# Nanobody mutations at the helix-and-strand face of uL30m

The nanobody covered a surface of large ribosomal subunit protein uL30m where a largely hydrophobic helix lay beside a set of β-strands. In the starting model, CDR1, CDR2 and part of the framework sat over the helix and the loop leading into it, while CDR3 ran along a strand edge. All structures and outcomes here were predicted by computation, and none was measured.

Target sequence: MSFFRITLHRSAIGLPTRTRSVLQALGLRRRCQTVFHPVSPQFAGMIFKVKELVRVEEVEHALTKTEMQDERRPEPGFYLEKAVPR

Starting nanobody: QVQLQESGGGLVQAGGSLRLSCTTSGFTSGVYFISWFRQAPGEEREFVGAIRGSSGVTDYADSVKGRFTISRDNAKNTFYLQMNSLKTEDTAVYYCAKLVFPPYGSGRGQEEYWGQGTQVTVSS

Predicted structure:
């Protein structure tokens, strides 16, 4: 079963109540939040209503909270000149 | 390149039926839906229904549920919108669209491709 990986990349501040309600139904409350929903025409329709606000990609598995935290963690080589802990 | 072409529009009496076709071409990766939208003059484009390309699962707007049916042919190149029990408020230009959700890691977000539209007019 495939999932939509949906990330809110723009603020909903100042948008109509109907748009904010769709975001709330998707579980998107803050910018840069990512949620997962099963691929379905119902969720595709909801995504269409907020298409300018979200980035949506297909994944085979929904990530757990721990997996999402690990995915966001910077790799050690990303930080220039950062000292390695002992 | 993904291309879409609608056909089958026309004039029909209220209570009648009409079948629209959407022929698609071009390769896509990831999950895709063929969706029907409609737009009456002076109004915003309205979602009518969608079918998932791989599974054939459908969903419809409440205003057309029970009257409209989306289907596809075996080759998955042509998608249909069967419209029954038509009402004057169904009068609009009907568009098919391909909504594509690429695999994570592809560097691409959701994509949409639109046909040029076909006129449906329902007379009283």
């Amino acid at each position: 079963m495939s999932f939509f990986r949906i990330t809110l990349h723009r603020s909903a501040i100042g948008l109509p109540t109907r748009t904010r309600s769709v975001l709330q139904a998707l579980g998107l409350r803050r910018r840069c939040q990512t949620v997962f929903h099963p691929v379905s025409p119902q969720f595709a329709g909801m995504i269409f209503k907020v298409k300018e606000l979200v980035r949506v990609e297909e994944v085979e598995h929904a990530l757990t909270k721990t997996e999402m935290q690990d995915e966001r963690r910077p790799e050690p080589g990303f930080y220039l000149e950062k000292a390695v802990p002992r | 390149q993904v291309q879409l072409q609608e056909s089958g529009g026309g004039l029909v009496q209220a209570g009648g039926s009409l079948r629209l076709s959407c022929t698609t071409s071009g390769f896509t990766s990831g999950v895709y839906f063929i969706s029907w939208f409609r737009q009456a003059p002076g109004e915003e484009r309205e979602f009518v229904g969608a079918i998932r390309g791989s599974s054939g699962v459908t969903d419809y707007a409440d205003s057309v549920k029970g009257r409209f049916t989306i289907s596809r042919d075996n080759a998955k190149n042509t998608f249909y919108l069967q419209m029954n029990s038509l009402k004057t408020e169904d009068t609009a230009v009907y568009y098919c669209a391909k909504l594509v959700f690429p695999p994570y890691g592809s560097g691409r977000g959701q994509e949409e491709y639109w046909g040029q539209g076909t006129q449906v007019t329902v007379s009283s």

Numbering is sequential along each chain and follows no antibody scheme. Each variant carried one binder mutation and was compared with the incumbent, the best design up to that point.

## The strand edge and the start of the helix

Set against the starting design, Gln110→His was predicted to bind less well. This CDR3 glutamine had hydrogen-bonded to the backbone of target Lys51, Val54 and Val56. Histidine packed against those residues and kept the main-chain pairing with Val56, but its side chain bonded only to Lys51. The flexible amide probably suited that backbone better than a rigid ring.

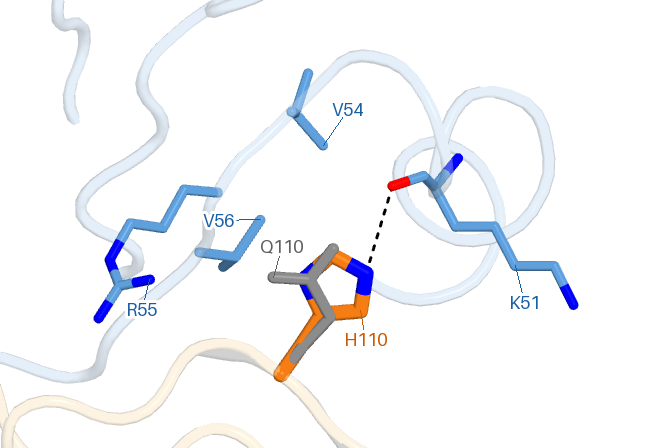
Gln110→His, with the old side chain in gray, the new one in orange, and target Lys51, Val54, Arg55 and Val56 in blue. Each close-up shows one of several predicted models, with close polar atoms joined by dashes; a bond that most other predictions lack is treated as absent in the text.

Computed binding for Gly109→Ser was essentially unaltered, so glycine stayed. It had only grazed target Arg55 and Val56, whereas serine hydrogen-bonded to Arg55. Binder Gln110 also gained packing there but lost its bond to target Lys51 and its main-chain pairing with Val56, so gains and losses may have cancelled.

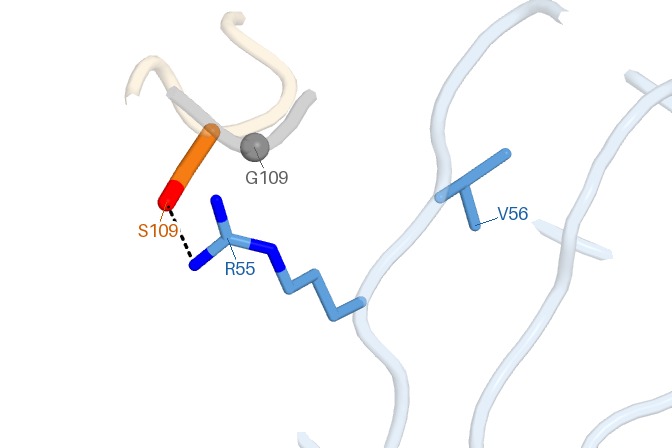
Gly109→Ser beside target Arg55 and Val56.

After Val57→Met, predicted binding remained comparable, and the mutation was not kept. Either side chain at this CDR2 position rested on target Pro41, at the start of the helix, and methionine's extra length found no new partner.

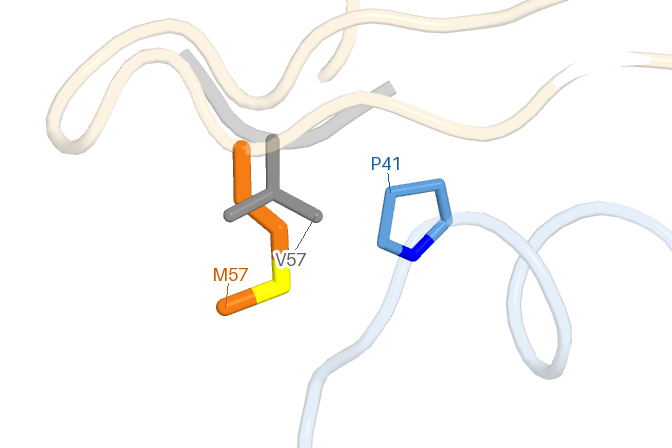
Val57→Met beside target Pro41.

Pro102→Asn was strongly unfavorable for modelled binding. The CDR3 proline had paired its backbone with that of target Glu58, and the variant could not be placed reliably on the target. Proline's restricted backbone may have helped shape the loop, though there was no dependable structure to check.

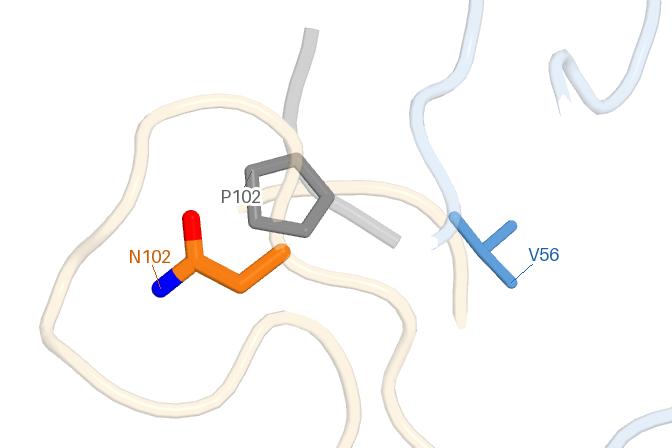
Pro102→Asn near target Val56.

According to the model, Pro102→Ala probably left affinity about the same, and proline was retained. Alanine preserved the backbone bond to target Glu58, although binder Arg108 lost its bond to target Arg55. The ring therefore seemed dispensable, suggesting that asparagine's own shape or polarity had been the problem.

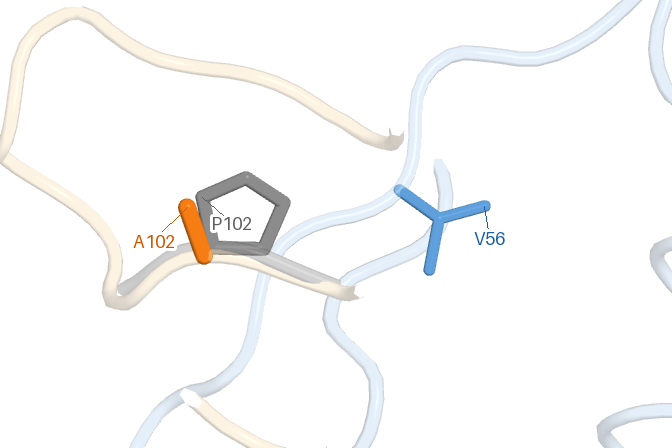
Pro102→Ala near target Val56.

## The helix face and its neighboring loop

The Leu99→Trp variant was predicted to bind better and became the incumbent. Leucine, in CDR3, had made no consistent contact, while tryptophan reached target Phe48 on the helix. Binder Gln110 also picked up packing against target Arg55. The broad indole plausibly covered hydrophobic surface that leucine had left exposed.

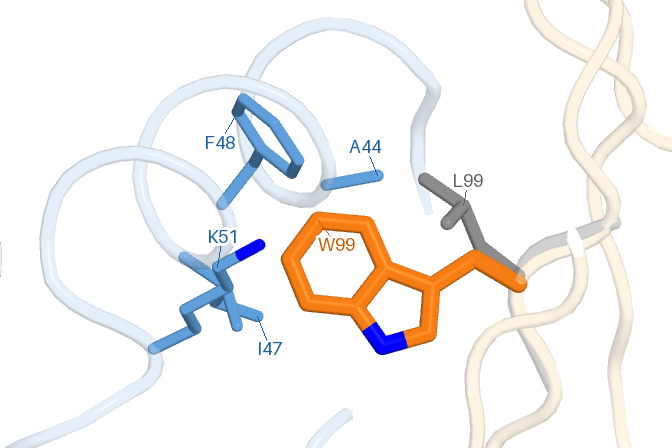
Leu99→Trp facing target Ala44, Ile47, Phe48 and Lys51.

Compared with this new incumbent, Phe33→Leu gave inferior predicted binding. The CDR1 phenylalanine had spanned target Phe4, Val39, Ser40, Pro41 and Ala44, of which leucine kept only Pro41. New contacts from binder Phe47 to target Gly45 and binder Ala50 to target Pro41 apparently could not replace the ring.

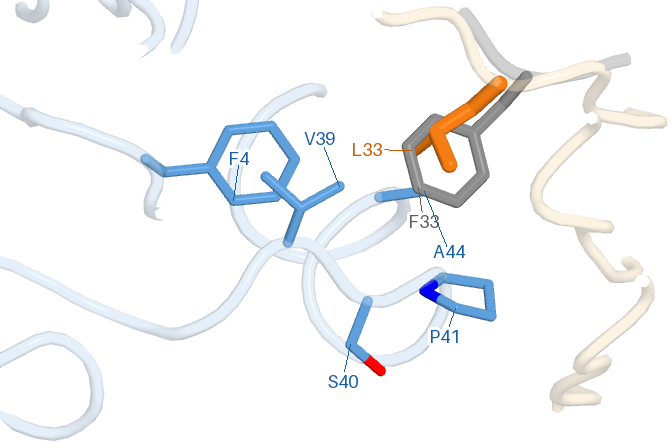
Phe33→Leu among target Phe4, Val39, Ser40, Pro41 and Ala44.

The computation for Trp99→Ile gave weaker binding. Isoleucine scarcely reached target Phe48, and binder Gln110 lost its packing on target Arg55 and Val56, along with its main-chain pairing to Val56. Hydrophobicity without reach seemed insufficient here.

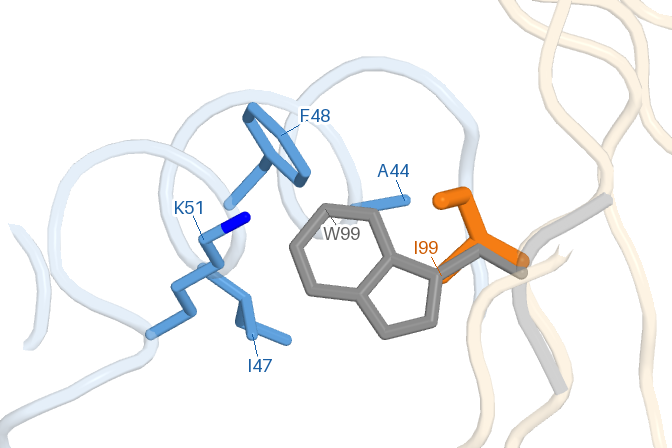
Trp99→Ile facing target Ala44, Ile47, Phe48 and Lys51.

Modelled binding improved after Val57→Ser, which was carried forward with Trp99. Serine lay against target Pro41 as valine had, and binder Gln110 lost its main-chain pairing with target Val56, so the contacts did not explain the gain. A small polar group may simply have suited the site better than valine or methionine.

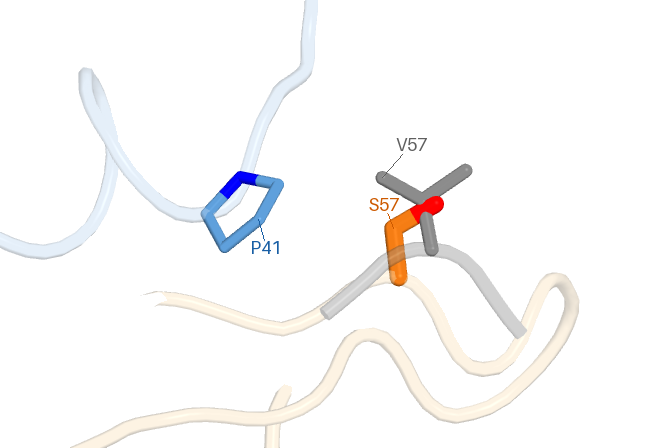
Val57→Ser beside target Pro41.

The predicted effect of Arg52→Val on binding was strongly unfavorable. This CDR2 arginine had leaned on target Val39, while valine touched target Ser40 and Pro41 instead. Binder Phe33 also lost Val39, and binder Phe47 gained target Ala44 and Gly45. Arginine's long side chain may have helped seat the binder on the loop.

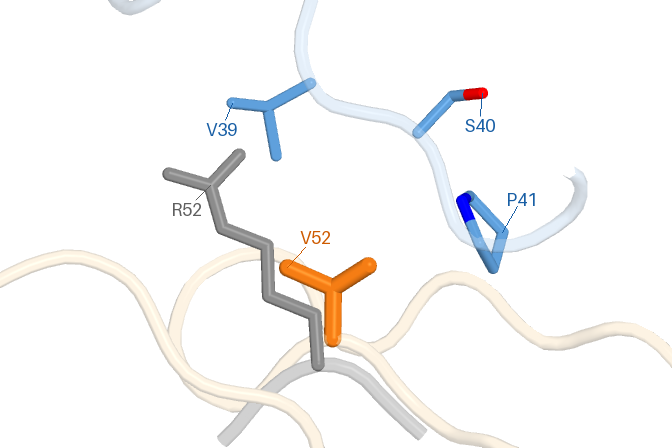
Arg52→Val beside target Val39, Ser40 and Pro41.

## The flanks and center of the interface

By the model's estimate, Arg108→Trp probably lowered affinity. The CDR3 arginine had made a backbone hydrogen bond with target Arg55, whereas tryptophan only brushed target Arg55 and Glu57. A large aromatic group apparently found little to grip on this charged stretch.

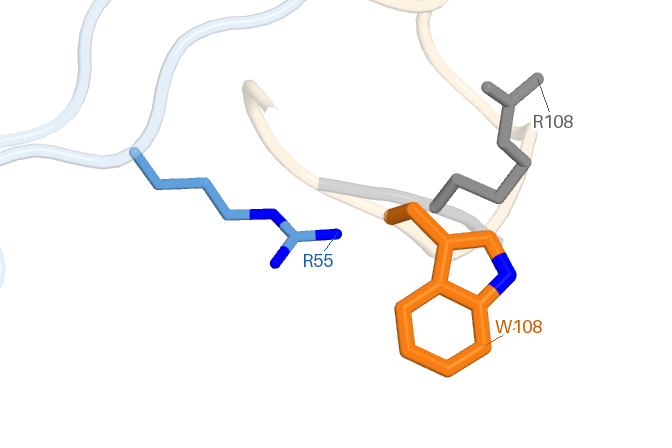
Arg108→Trp near target Arg55.

With Arg52→Trp, the modelled interface bound far worse. The contact with target Val39 gave way to packing on target Phe4, Ala44, Ile47 and Phe48, and the pose shifted. Binder Val31 and Phe33 both left Val39, and Phe33 also left Phe4. The new hydrophobic contacts seemed to come at the expense of the original seating.

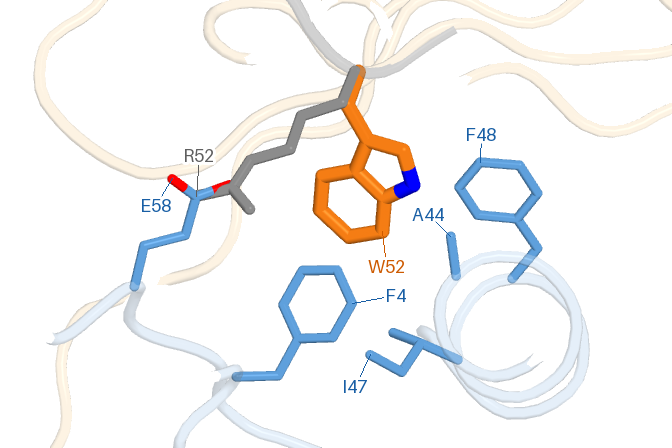
Arg52→Trp with target Phe4, Ala44, Ile47, Phe48 and Glu58, the old binder overlaid on the new pose.

Against the incumbent, Trp99→Gln was inferior in predicted binding. Tryptophan by now lay against both target Phe48 and Lys51, and glutamine kept only Phe48. Binder Gln110 regained its main-chain pairing with target Val56, which evidently did not compensate.

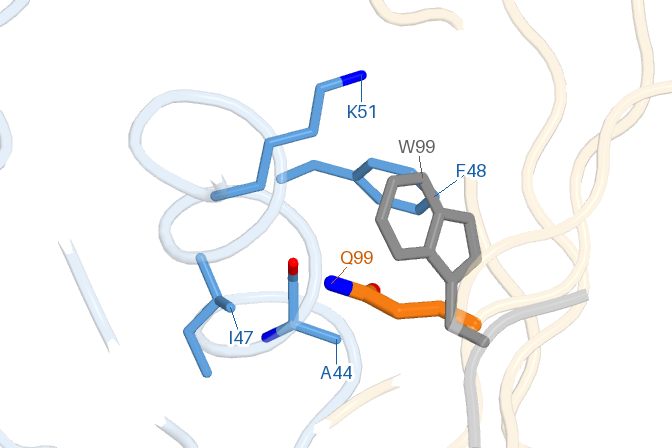
Trp99→Gln facing target Ala44, Ile47, Phe48 and Lys51.

Weaker binding was computed for the reversion Trp99→Leu. Leucine likewise touched target Phe48 but missed Lys51, and the same Gln110 pairing returned in the binder. Because polar and aliphatic replacements both fell short, the indole's size and flat surface were the likelier advantage.

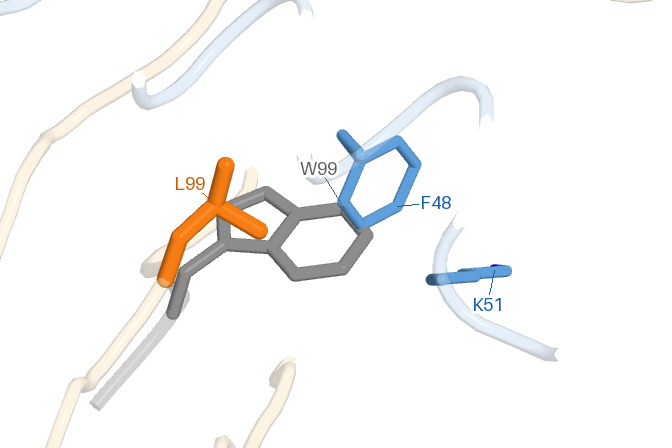
Trp99→Leu facing target Phe48 and Lys51.

Predicted binding deteriorated sharply after Phe33→Pro, and no trustworthy pose emerged. The mutation removed the aromatic ring that had bridged target Phe4, the Val39 loop and the start of the helix. Proline also lacks a backbone NH and might have distorted CDR1.

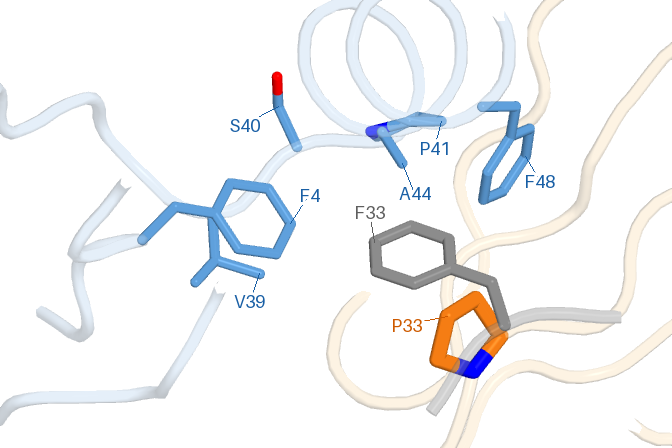
Phe33→Pro overlaid on the earlier design's pose, with target Phe4, Val39, Ser40, Pro41, Ala44 and Phe48.

## Around the groove between helix and strands

Phe101→Tyr was favorable for predicted binding and joined Ser57 and Trp99 in the incumbent. Both CDR3 rings nestled against target Phe4, Ile47 and Val56, while binder Gln110 lost its packing on Val56. Tyrosine preserved the aromatic fit, but its hydroxyl showed no hydrogen bond to the target, leaving the improvement unexplained.

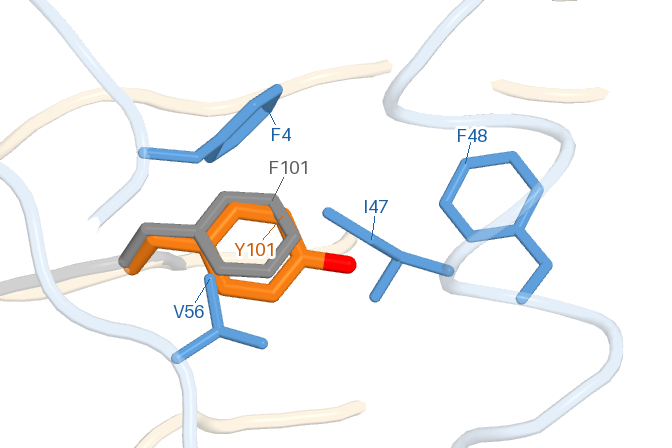
Phe101→Tyr among target Phe4, Ile47, Phe48 and Val56.

Tried on this incumbent, Pro102→Asn probably cut affinity severely, according to the model. Proline had still paired with the backbone of target Glu58, and the variant again had no reliable placement. The intervening mutations had not made asparagine tolerable.

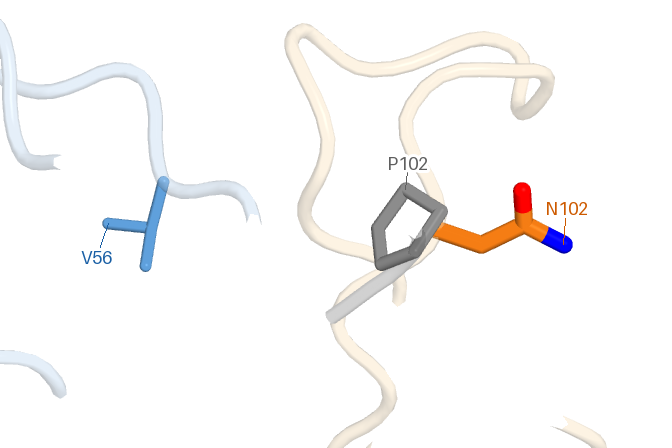
Pro102→Asn overlaid on the earlier design's pose, near target Val56.

The Arg52→Met variant was predicted to bind far worse. Methionine met target Phe4 and Ala44 instead of Val39, and the binder adopted a different pose. Even a long, flexible chain could not stand in for arginine, which suggested that its charged tip mattered, although no salt bridge was seen.

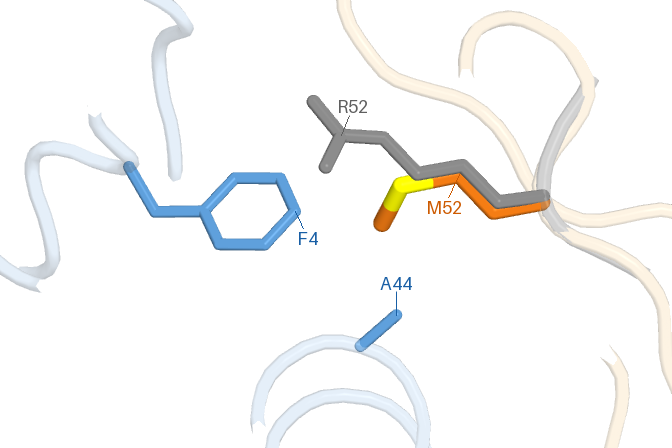
Arg52→Met with target Phe4 and Ala44, the old binder overlaid on the new pose.

Set against the Tyr101 incumbent, Trp99→Leu showed far inferior computed binding. Leucine lost target Lys51 and only skimmed target Phe48. Binder Ser35 and Phe47 also came off Phe48, while binder Trp114 gained contact with it. Tryptophan may have supported a whole cluster around that ring.

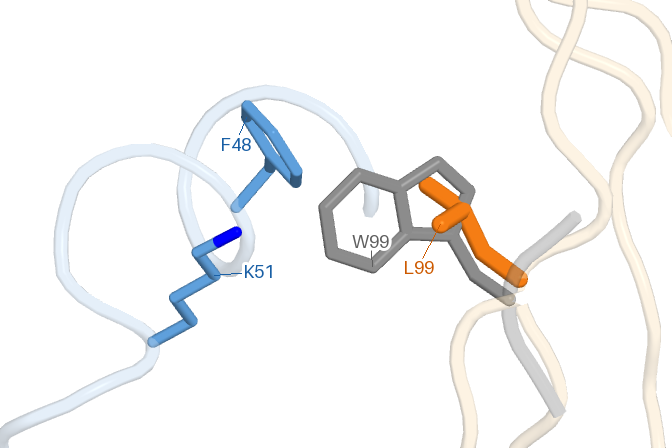
Trp99→Leu beside target Phe48 and Lys51.

## The whole interface

The best design combined Val57→Ser, Leu99→Trp and Phe101→Tyr. It was predicted to bind far better than the starting nanobody, with a confidently modelled interface.

Final nanobody: QVQLQESGGGLVQAGGSLRLSCTTSGFTSGVYFISWFRQAPGEEREFVGAIRGSSGSTDYADSVKGRFTISRDNAKNTFYLQMNSLKTEDTAVYYCAKWVYPPYGSGRGQEEYWGQGTQVTVSS

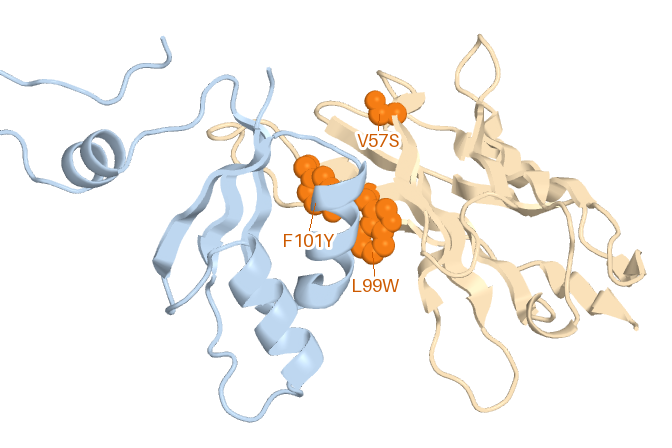
The final complex, with the target in pale blue, the binder in pale orange, and the side chains changed from the start as orange spheres.

The predictions favored aromatic coverage of the target's hydrophobic face: binder Phe33 across target Phe4 and the start of the helix, binder Trp99 on target Phe48 and Lys51, and binder Tyr101 against target Phe4, Ile47 and Val56. In CDR2, they favored arginine at 52, beside target Val39, and a small polar serine at 57, beside target Pro41.

Along the strand edge, they favored hydrogen bonds to the target's backbone, with glutamine at binder position 110 and proline or alanine at 102. Binder Tyr104 also paired with target Glu58, and binder Glu112 formed a salt bridge with target Lys51, but neither was varied.

The binder changes to avoid, on these predictions, were smaller side chains at 33 or 99, hydrophobic replacements for Arg52, asparagine at 102, tryptophan at 108 and histidine at 110.